# Reading the interface of an acylphosphatase minibinder

Target, an acylphosphatase from Chloroflexota: MDEVKQLYAIVHGRVQGVSFRYYTVQTARTLGLTGWVRNLPDGTVEVLAEGPCPPLEQLLAWLHEGSPAAVVKHVHYEWRDASGEYRDFRTRYFND

Starting design, a minibinder of 89 residues: MAELQRRARGLLIEPEVKAEIRRRLGKVARLRRAGDPRRARAALQEVAFALSDIAEELEYEVAIEGPRPDDRAGARQLRRMHEIALALL

Predicted structure:
């Protein structure tokens, strides 16, 4: 039985203004994951994704690569229990 | 503030995103009326960030998927509102 988990990540580097979120959404949707991605005012990209561990691990690996124009320097991440509250994967523009 | 709220009502963007911008601008207006200028400024800064952020994403989508009638107009509207918001800060 595949357990549903949550991946929470903060991506550091040259990751804004390089289409990072567009490719994150495409990747997450292809993997069947739910959640969101957003730019933070400090220049980082915040990602929250829910689903089975194997596709989440694939998303995490991709976050270390990033979009074609991105330069990812570091990915802070943690695993959490899934909330089950997301139905799709979208870009989010506000904190709450 | 009135100018931003007027422009938000005419945004040619996804309805859910438009509604969120309108709600957030309403919050800024309420905080200003309540005499809480520090919270009003912080709330307006959040809207300003989002306006530029959404515009950038729409501009990228046009570049990748080709122009659609409303995407370019929506991005221009958001960029103009961003300028207005910055001027109010």

The site on the target includes a loop bearing G17 and S19, a helix bearing R21, Y22 and Y23, a patch from N39 to P41, and the tail from R90 to D96. The binder's helix 3 (positions 46 to 65 in the swaps below) runs across this site, while helix 2 (positions 16 to 24) meets the tail.

All structures and binding effects here come from computed models of the complex, not from measurement. Each design makes one or more swaps in the baseline, the best binder so far. A numbered "position" always belongs to the binder.

## Design 1

Problem: The binder's Y60 rests against target S19 and Y22 and hydrogen-bonds to Y23. What follows from Y to D at position 60?

Solution: Predicted binding is improved, and D60 enters the baseline. It hydrogen-bonds to target S19, while binder I64 now meets target Y23 and binder E57 meets target Y93. A short polar side chain probably suits the serine hydroxyl better than a bulky ring does.

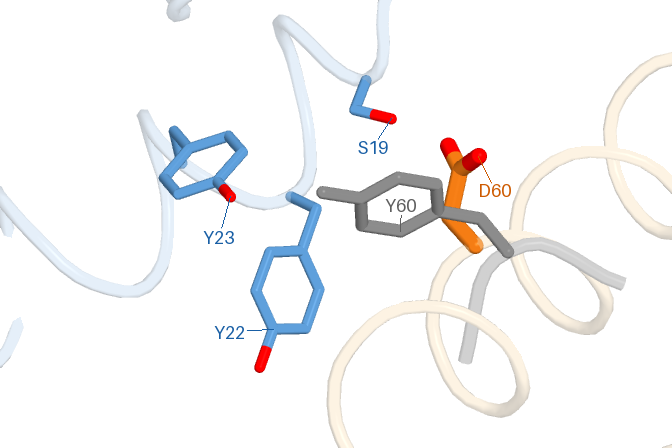
Y to D at position 60, with the old side chain gray, the new one orange, and target S19, Y22 and Y23 blue. Dashes in these pictures mark polar contacts in a single prediction; the text goes by what most predictions agree on, which may be fewer bonds.

## Design 2

Problem: Binder E16 only grazes target R90, and binder R24 lies against target F94. What is the effect of E to Y at position 16 with R to Y at position 24?

Solution: Predicted binding is essentially unchanged, so the baseline stays. Y16 leans on target R90, and Y24 touches target F94 and hydrogen-bonds to D96. Binder E57 loses its packing against target T91, so gains and losses may cancel.

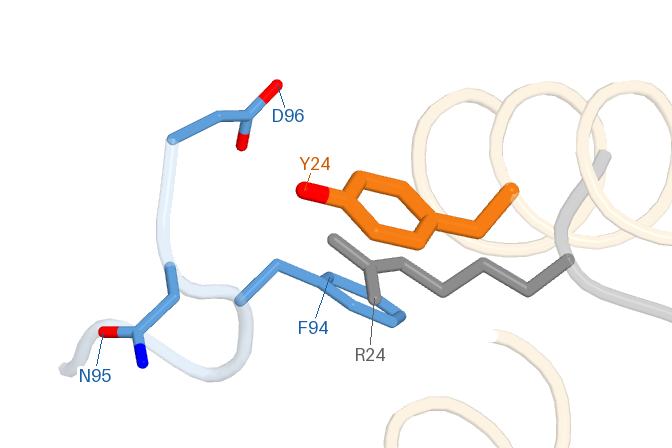
R to Y at position 24, beside target F94, N95 and D96.

## Design 3

Problem: Binder I54 sits against target Y93. Does I to L at position 54 matter?

Solution: The design is predicted to bind worse, and I54 stays. Leucine still touches target Y93, as binder A50 now does, so the contacts do not explain the loss.

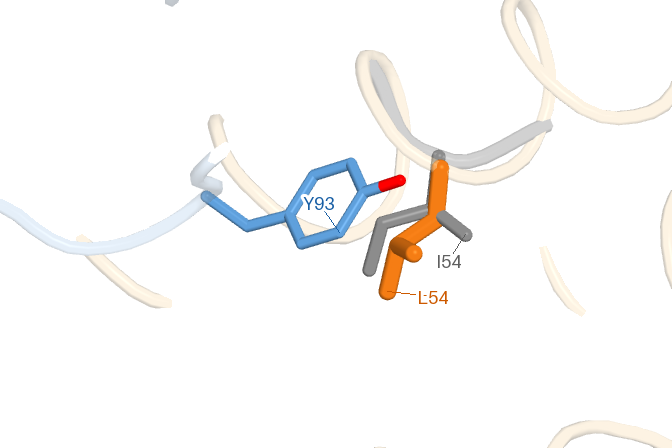
I to L at position 54, beside target Y93.

## Design 4

Problem: What if that same isoleucine contact with target Y93 is altered by I to Y at position 54?

Solution: This swap is predicted to weaken binding and is dropped. Y54 keeps the contact, and binder A50 again gains one with target Y93. The rigid ring may fit the space less comfortably.

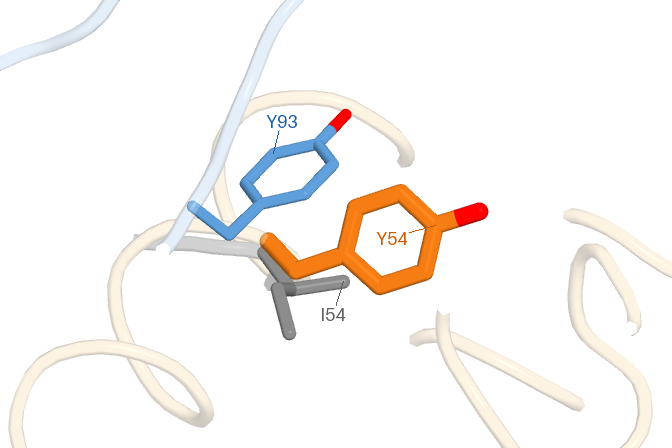
I to Y at position 54, beside target Y93.

## Design 5

Problem: Binder D53 and E57 both form salt bridges with target R21. D53 also hydrogen-bonds to target N39, and E57 to target T91. How do D to L at position 53 and E to D at position 57 fare?

Solution: The pair is predicted to strengthen binding, and both swaps are carried forward. L53 lies against target Y93, while D57 keeps the salt bridge and hydrogen-bonds to that tyrosine. Binder E14 gains a salt bridge with target R90, though binder F49 leaves target N39 and P41. Closer engagement of Y93 may outweigh the losses, but neither swap can be credited alone.

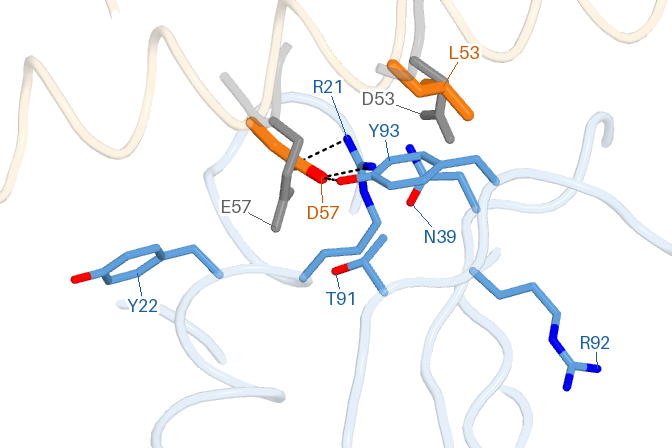
D to L at position 53 and E to D at position 57, among target R21, N39, T91 and Y93.

## Design 6

Problem: Binder A50 touches target Y93 and F94, E56 pairs with target R21, and D60 hydrogen-bonds to target S19. What comes of A to F at position 50, E to Q at position 56 and D to Q at position 60?

Solution: Predicted binding is sharply reduced, and the baseline stands. The binder cannot be placed reliably, so no new contacts can be read. Crowding at position 50 and disrupted polar pairings are both plausible causes.

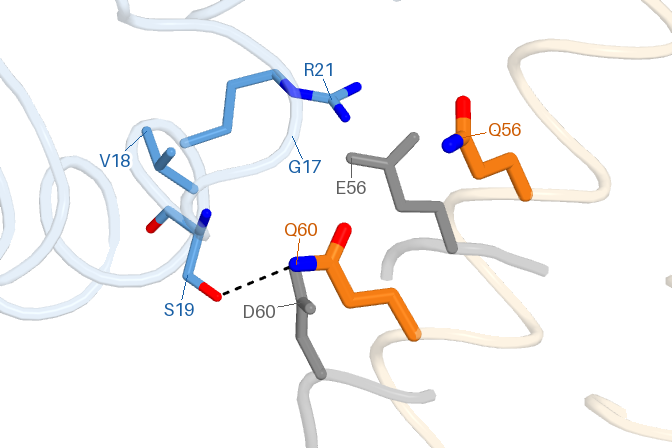
E to Q at position 56 and D to Q at position 60, near target G17, S19 and R21.

## Design 7

Problem: Binder V47 brushes target F94, A50 meets target Y93 and F94, and E61 rests on target Y22. What happens with V to F at position 47, A to M at position 50 and E to Q at position 61?

Solution: The design is predicted to bind far more weakly and is set aside. F47 finds no stable partner, M50 keeps target F94 but loses Y93, and Q61 stays on target Y22. As in design 6, enlarging position 50 is a suspect, though neither design isolates it.

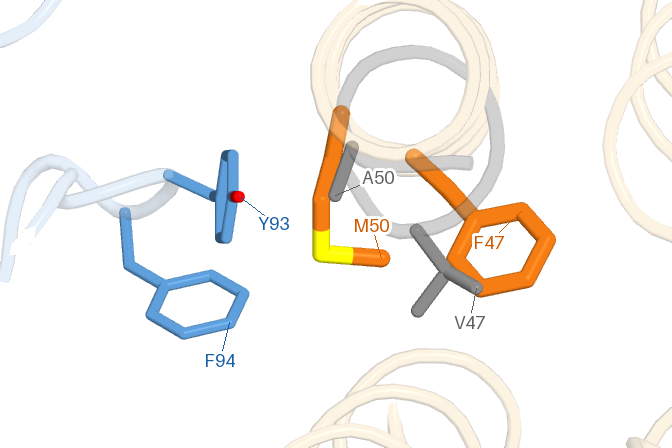
V to F at position 47 and A to M at position 50, beside target Y93 and F94.

## Design 8

Problem: Binder D60 hydrogen-bonds to target S19. How does an amide of similar size, D to N at position 60, compare?

Solution: It is predicted to impair binding severely, so D60 remains. N60 loses the hydrogen bond and hardly reaches target S19. An amide is a weaker acceptor than a carboxylate, and the result suggests that this bond matters greatly.

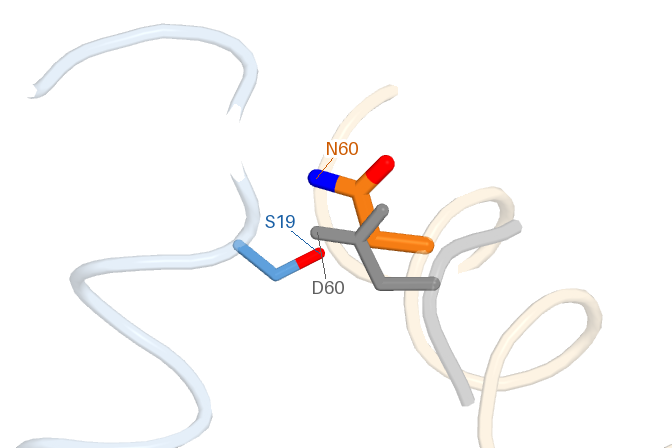
D to N at position 60, beside target S19.

## Design 9

Problem: In this baseline, binder E16 forms a salt bridge with target R90 but lies near the like-charged target D88. What does E to Y at position 16 do alone?

Solution: Predicted binding is about the same, and E16 is retained. Y16 only skims target R90. Losing an attraction and a repulsion together may leave little net effect.

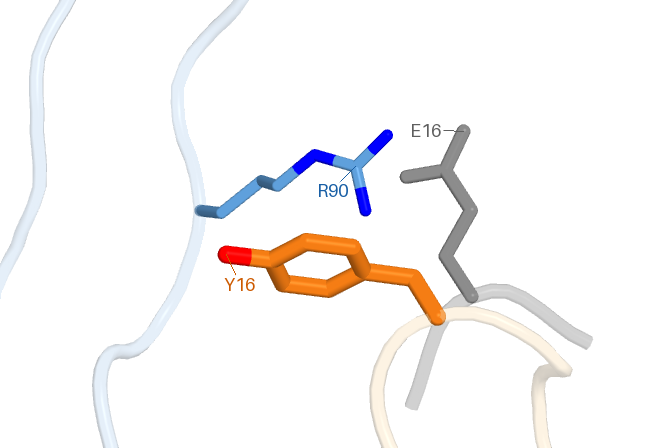
E to Y at position 16, beside target R90.

## Design 10

Problem: Binder I54 still contacts target Y93. What results from I to M at position 54?

Solution: The design is predicted to bind about as well as the baseline, which keeps I54. M54 also touches target Y93. Its flexible chain may find a fit that leucine and tyrosine missed on an earlier baseline.

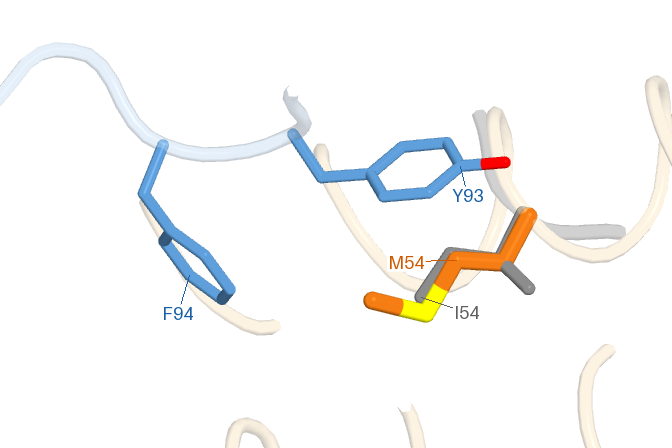
I to M at position 54, beside target Y93 and F94.

## Design 11

Problem: Binder L53 leans on target Y93. What is the effect of L to N at position 53?

Solution: The design is predicted to bind more tightly and becomes the baseline. N53 keeps target Y93, hydrogen-bonds to target N39, and bonds through its backbone to target R21. Binder F49 settles against target N39, L40 and P41. A compact amide seems well matched to this partly polar, partly aromatic spot.

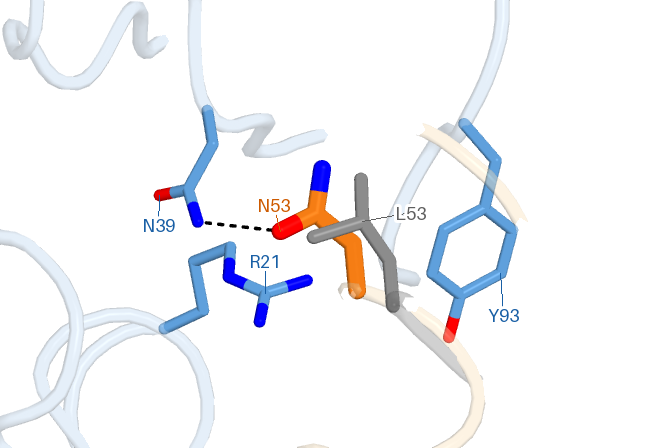
L to N at position 53, among target R21, N39 and Y93.

## Design 12

Problem: Binder D57 has a salt bridge to target R21 and a hydrogen bond to target Y93. What follows from D to S at position 57?

Solution: Predicted binding is effectively unchanged, and the swap is not adopted here. S57 hydrogen-bonds to both target residues, although binder V17 and N53 lose some packing. A negative charge appears dispensable at this position.

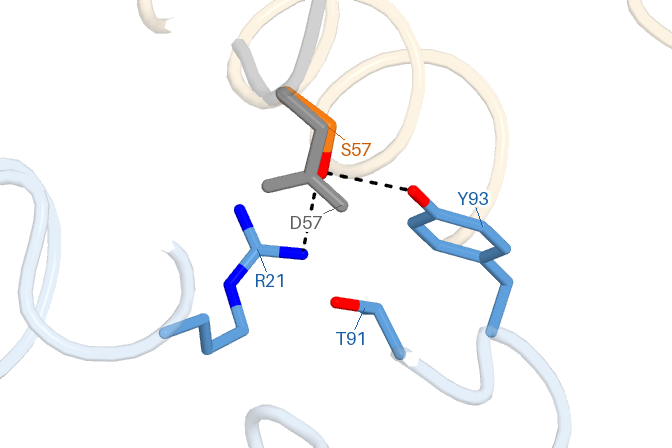
D to S at position 57, among target R21, T91 and Y93.

## Design 13

Problem: Binder D60 bonds to target S19 and now also touches Y22. How does D to T at position 60 fare?

Solution: Predicted binding holds level, and D60 stays. T60 preserves both the hydrogen bond and the contact with target Y22. Read beside design 8, this suggests that the bond to S19 matters more than the charge.

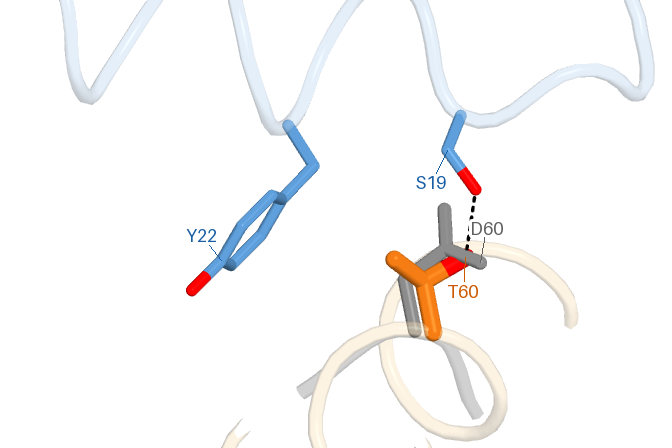
D to T at position 60, beside target S19 and Y22.

## Design 14

Problem: Binder R24 touches target F94 and forms a salt bridge with D96. Binder D57 engages target R21 and Y93, and binder E61 lies on target Y22. What comes of R to H at position 24, D to S at position 57 and E to K at position 61?

Solution: Together they are predicted to improve binding, and all three join the baseline. H24 keeps target F94 and hydrogen-bonds to D96, S57 bonds to target R21 and Y93, and K61 only grazes target Y22. Binder I21 and E46 now reach target F94, and E46 also bonds to the backbone of target N95. A closer fit around the tail may explain the gain. S57 alone made little difference, so the other swaps or the combination probably matter.

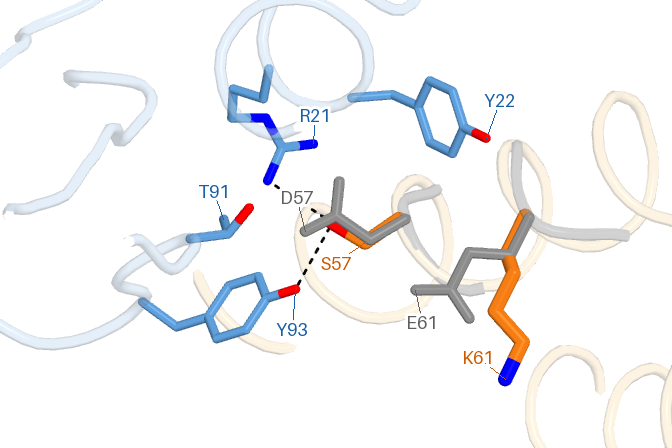
D to S at position 57 and E to K at position 61, among target R21, Y22, T91 and Y93.

## Design 15

Problem: Binder I21 touches target F94, F49 covers target N39 to P41, and E56 bonds to target R21 and the G17 backbone. What happens with I to G at position 21, F to M at position 49 and E to D at position 56?

Solution: Predicted binding is reduced, and none is kept. Binder G21 and D56 scarcely reach target F94 and R21, respectively, and M49 has no lasting contact. Binder N53 and S57 also lose their hydrogen bonds to target R21. Lost reach or surface at any of the three positions could be responsible.

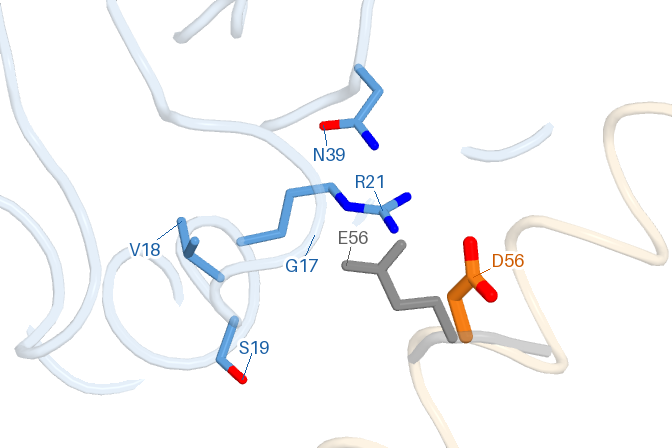
E to D at position 56, near target G17, S19, R21 and N39.

## Design 16

Problem: Binder H24 meets target F94 and D96, while binder F49 covers target N39, L40 and P41. What do H to Y at position 24 and F to L at position 49 produce?

Solution: This design is predicted to bind more weakly, leaving the baseline in place. Y24 keeps both partners, but L49 makes no consistent contact. Since Y24 was tolerated in design 2, losing the ring at position 49 is the likelier cause.

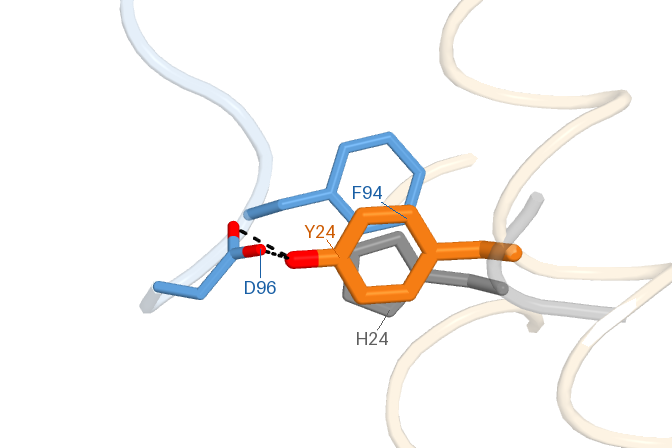
H to Y at position 24, beside target F94 and D96.

## Design 17

Problem: Binder E20 and E46 touch target F94, with E20 near the like-charged target D96 and E46 bonded to the target's N95 backbone. Binder N53 engages target R21, N39 and Y93. What results from E to I at position 20, E to N at position 46 and N to D at position 53?

Solution: The design is predicted to bind far worse and is discarded. I20 stays on target F94, but N46 loses the backbone bond. D53 gains a salt bridge with target R21 yet leaves Y93. Binder I21 and A50 also lose contacts with the tail, suggesting a general loosening there that cannot be assigned to one swap.

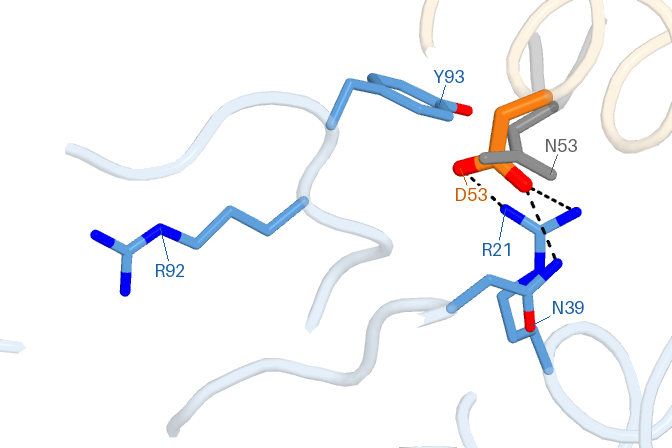
N to D at position 53, among target R21, N39, R92 and Y93.

## Design 18

Problem: Binder S57 hydrogen-bonds to target R21 and Y93. What does S to M at position 57 do?

Solution: Predicted binding is roughly unchanged, so S57 remains. M57 gives up those bonds and lies against target R21, Y22 and T91. The added packing apparently compensates.

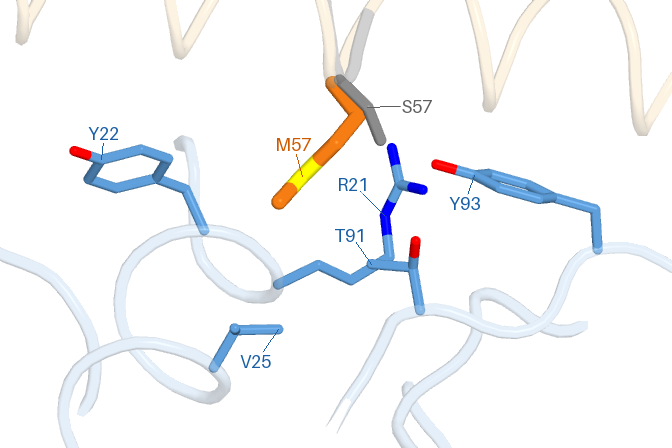
S to M at position 57, among target R21, Y22, T91 and Y93.

## Design 19

Problem: Binder E16 pairs with target R90, and binder I21 touches target F94. How do E to W at position 16 and I to V at position 21 fare?

Solution: No clear change in binding is predicted, and the baseline holds. W16 rests against target R90 and Y93, and V21 keeps target F94. Ring packing may stand in for the lost salt bridge.

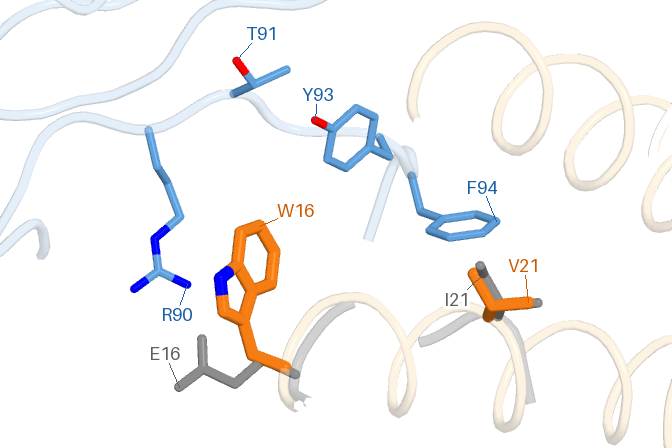
E to W at position 16 and I to V at position 21, near target R90, Y93 and F94.

## The best design and what the target wants

Design 14 ranks highest and is predicted to bind far better than the start, with a confidently modelled interface. It differs from the start by carrying H24, N53, S57, D60 and K61.

Final sequence: MAELQRRARGLLIEPEVKAEIRRHLGKVARLRRAGDPRRARAALQEVAFALSNIAESLEDKVAIEGPRPDDRAGARQLRRMHEIALALL

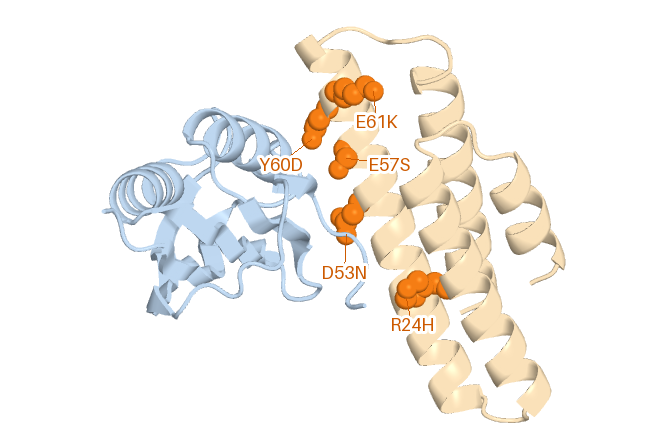
The whole final complex, with the target pale blue, the binder pale orange, and side chains that differ from the start as orange spheres.

On helix 3, the predictions favor a short side chain at position 60 that hydrogen-bonds to target S19, either D or T, and N at position 53 to link target R21, N39 and Y93. Position 54 suits I or M against target Y93. Evidence from combined swaps, which is less certain, supports F at position 49 over target N39 to P41, a small A at position 50, and the reach of E at positions 46 and 56. Position 57 accepts D, S or M.

On helix 2, positions 20, 21 and 24 gather around target F94 in the best model, while position 16 tolerates an acid or an aromatic ring. The predictions argue against N or Y at position 60, L or Y at position 54, and probably bulk at position 50 or loss of the ring at position 49. Overall, they favor well-placed hydrogen bonds and a close fit around target Y93 and F94 over extra salt bridges or larger side chains.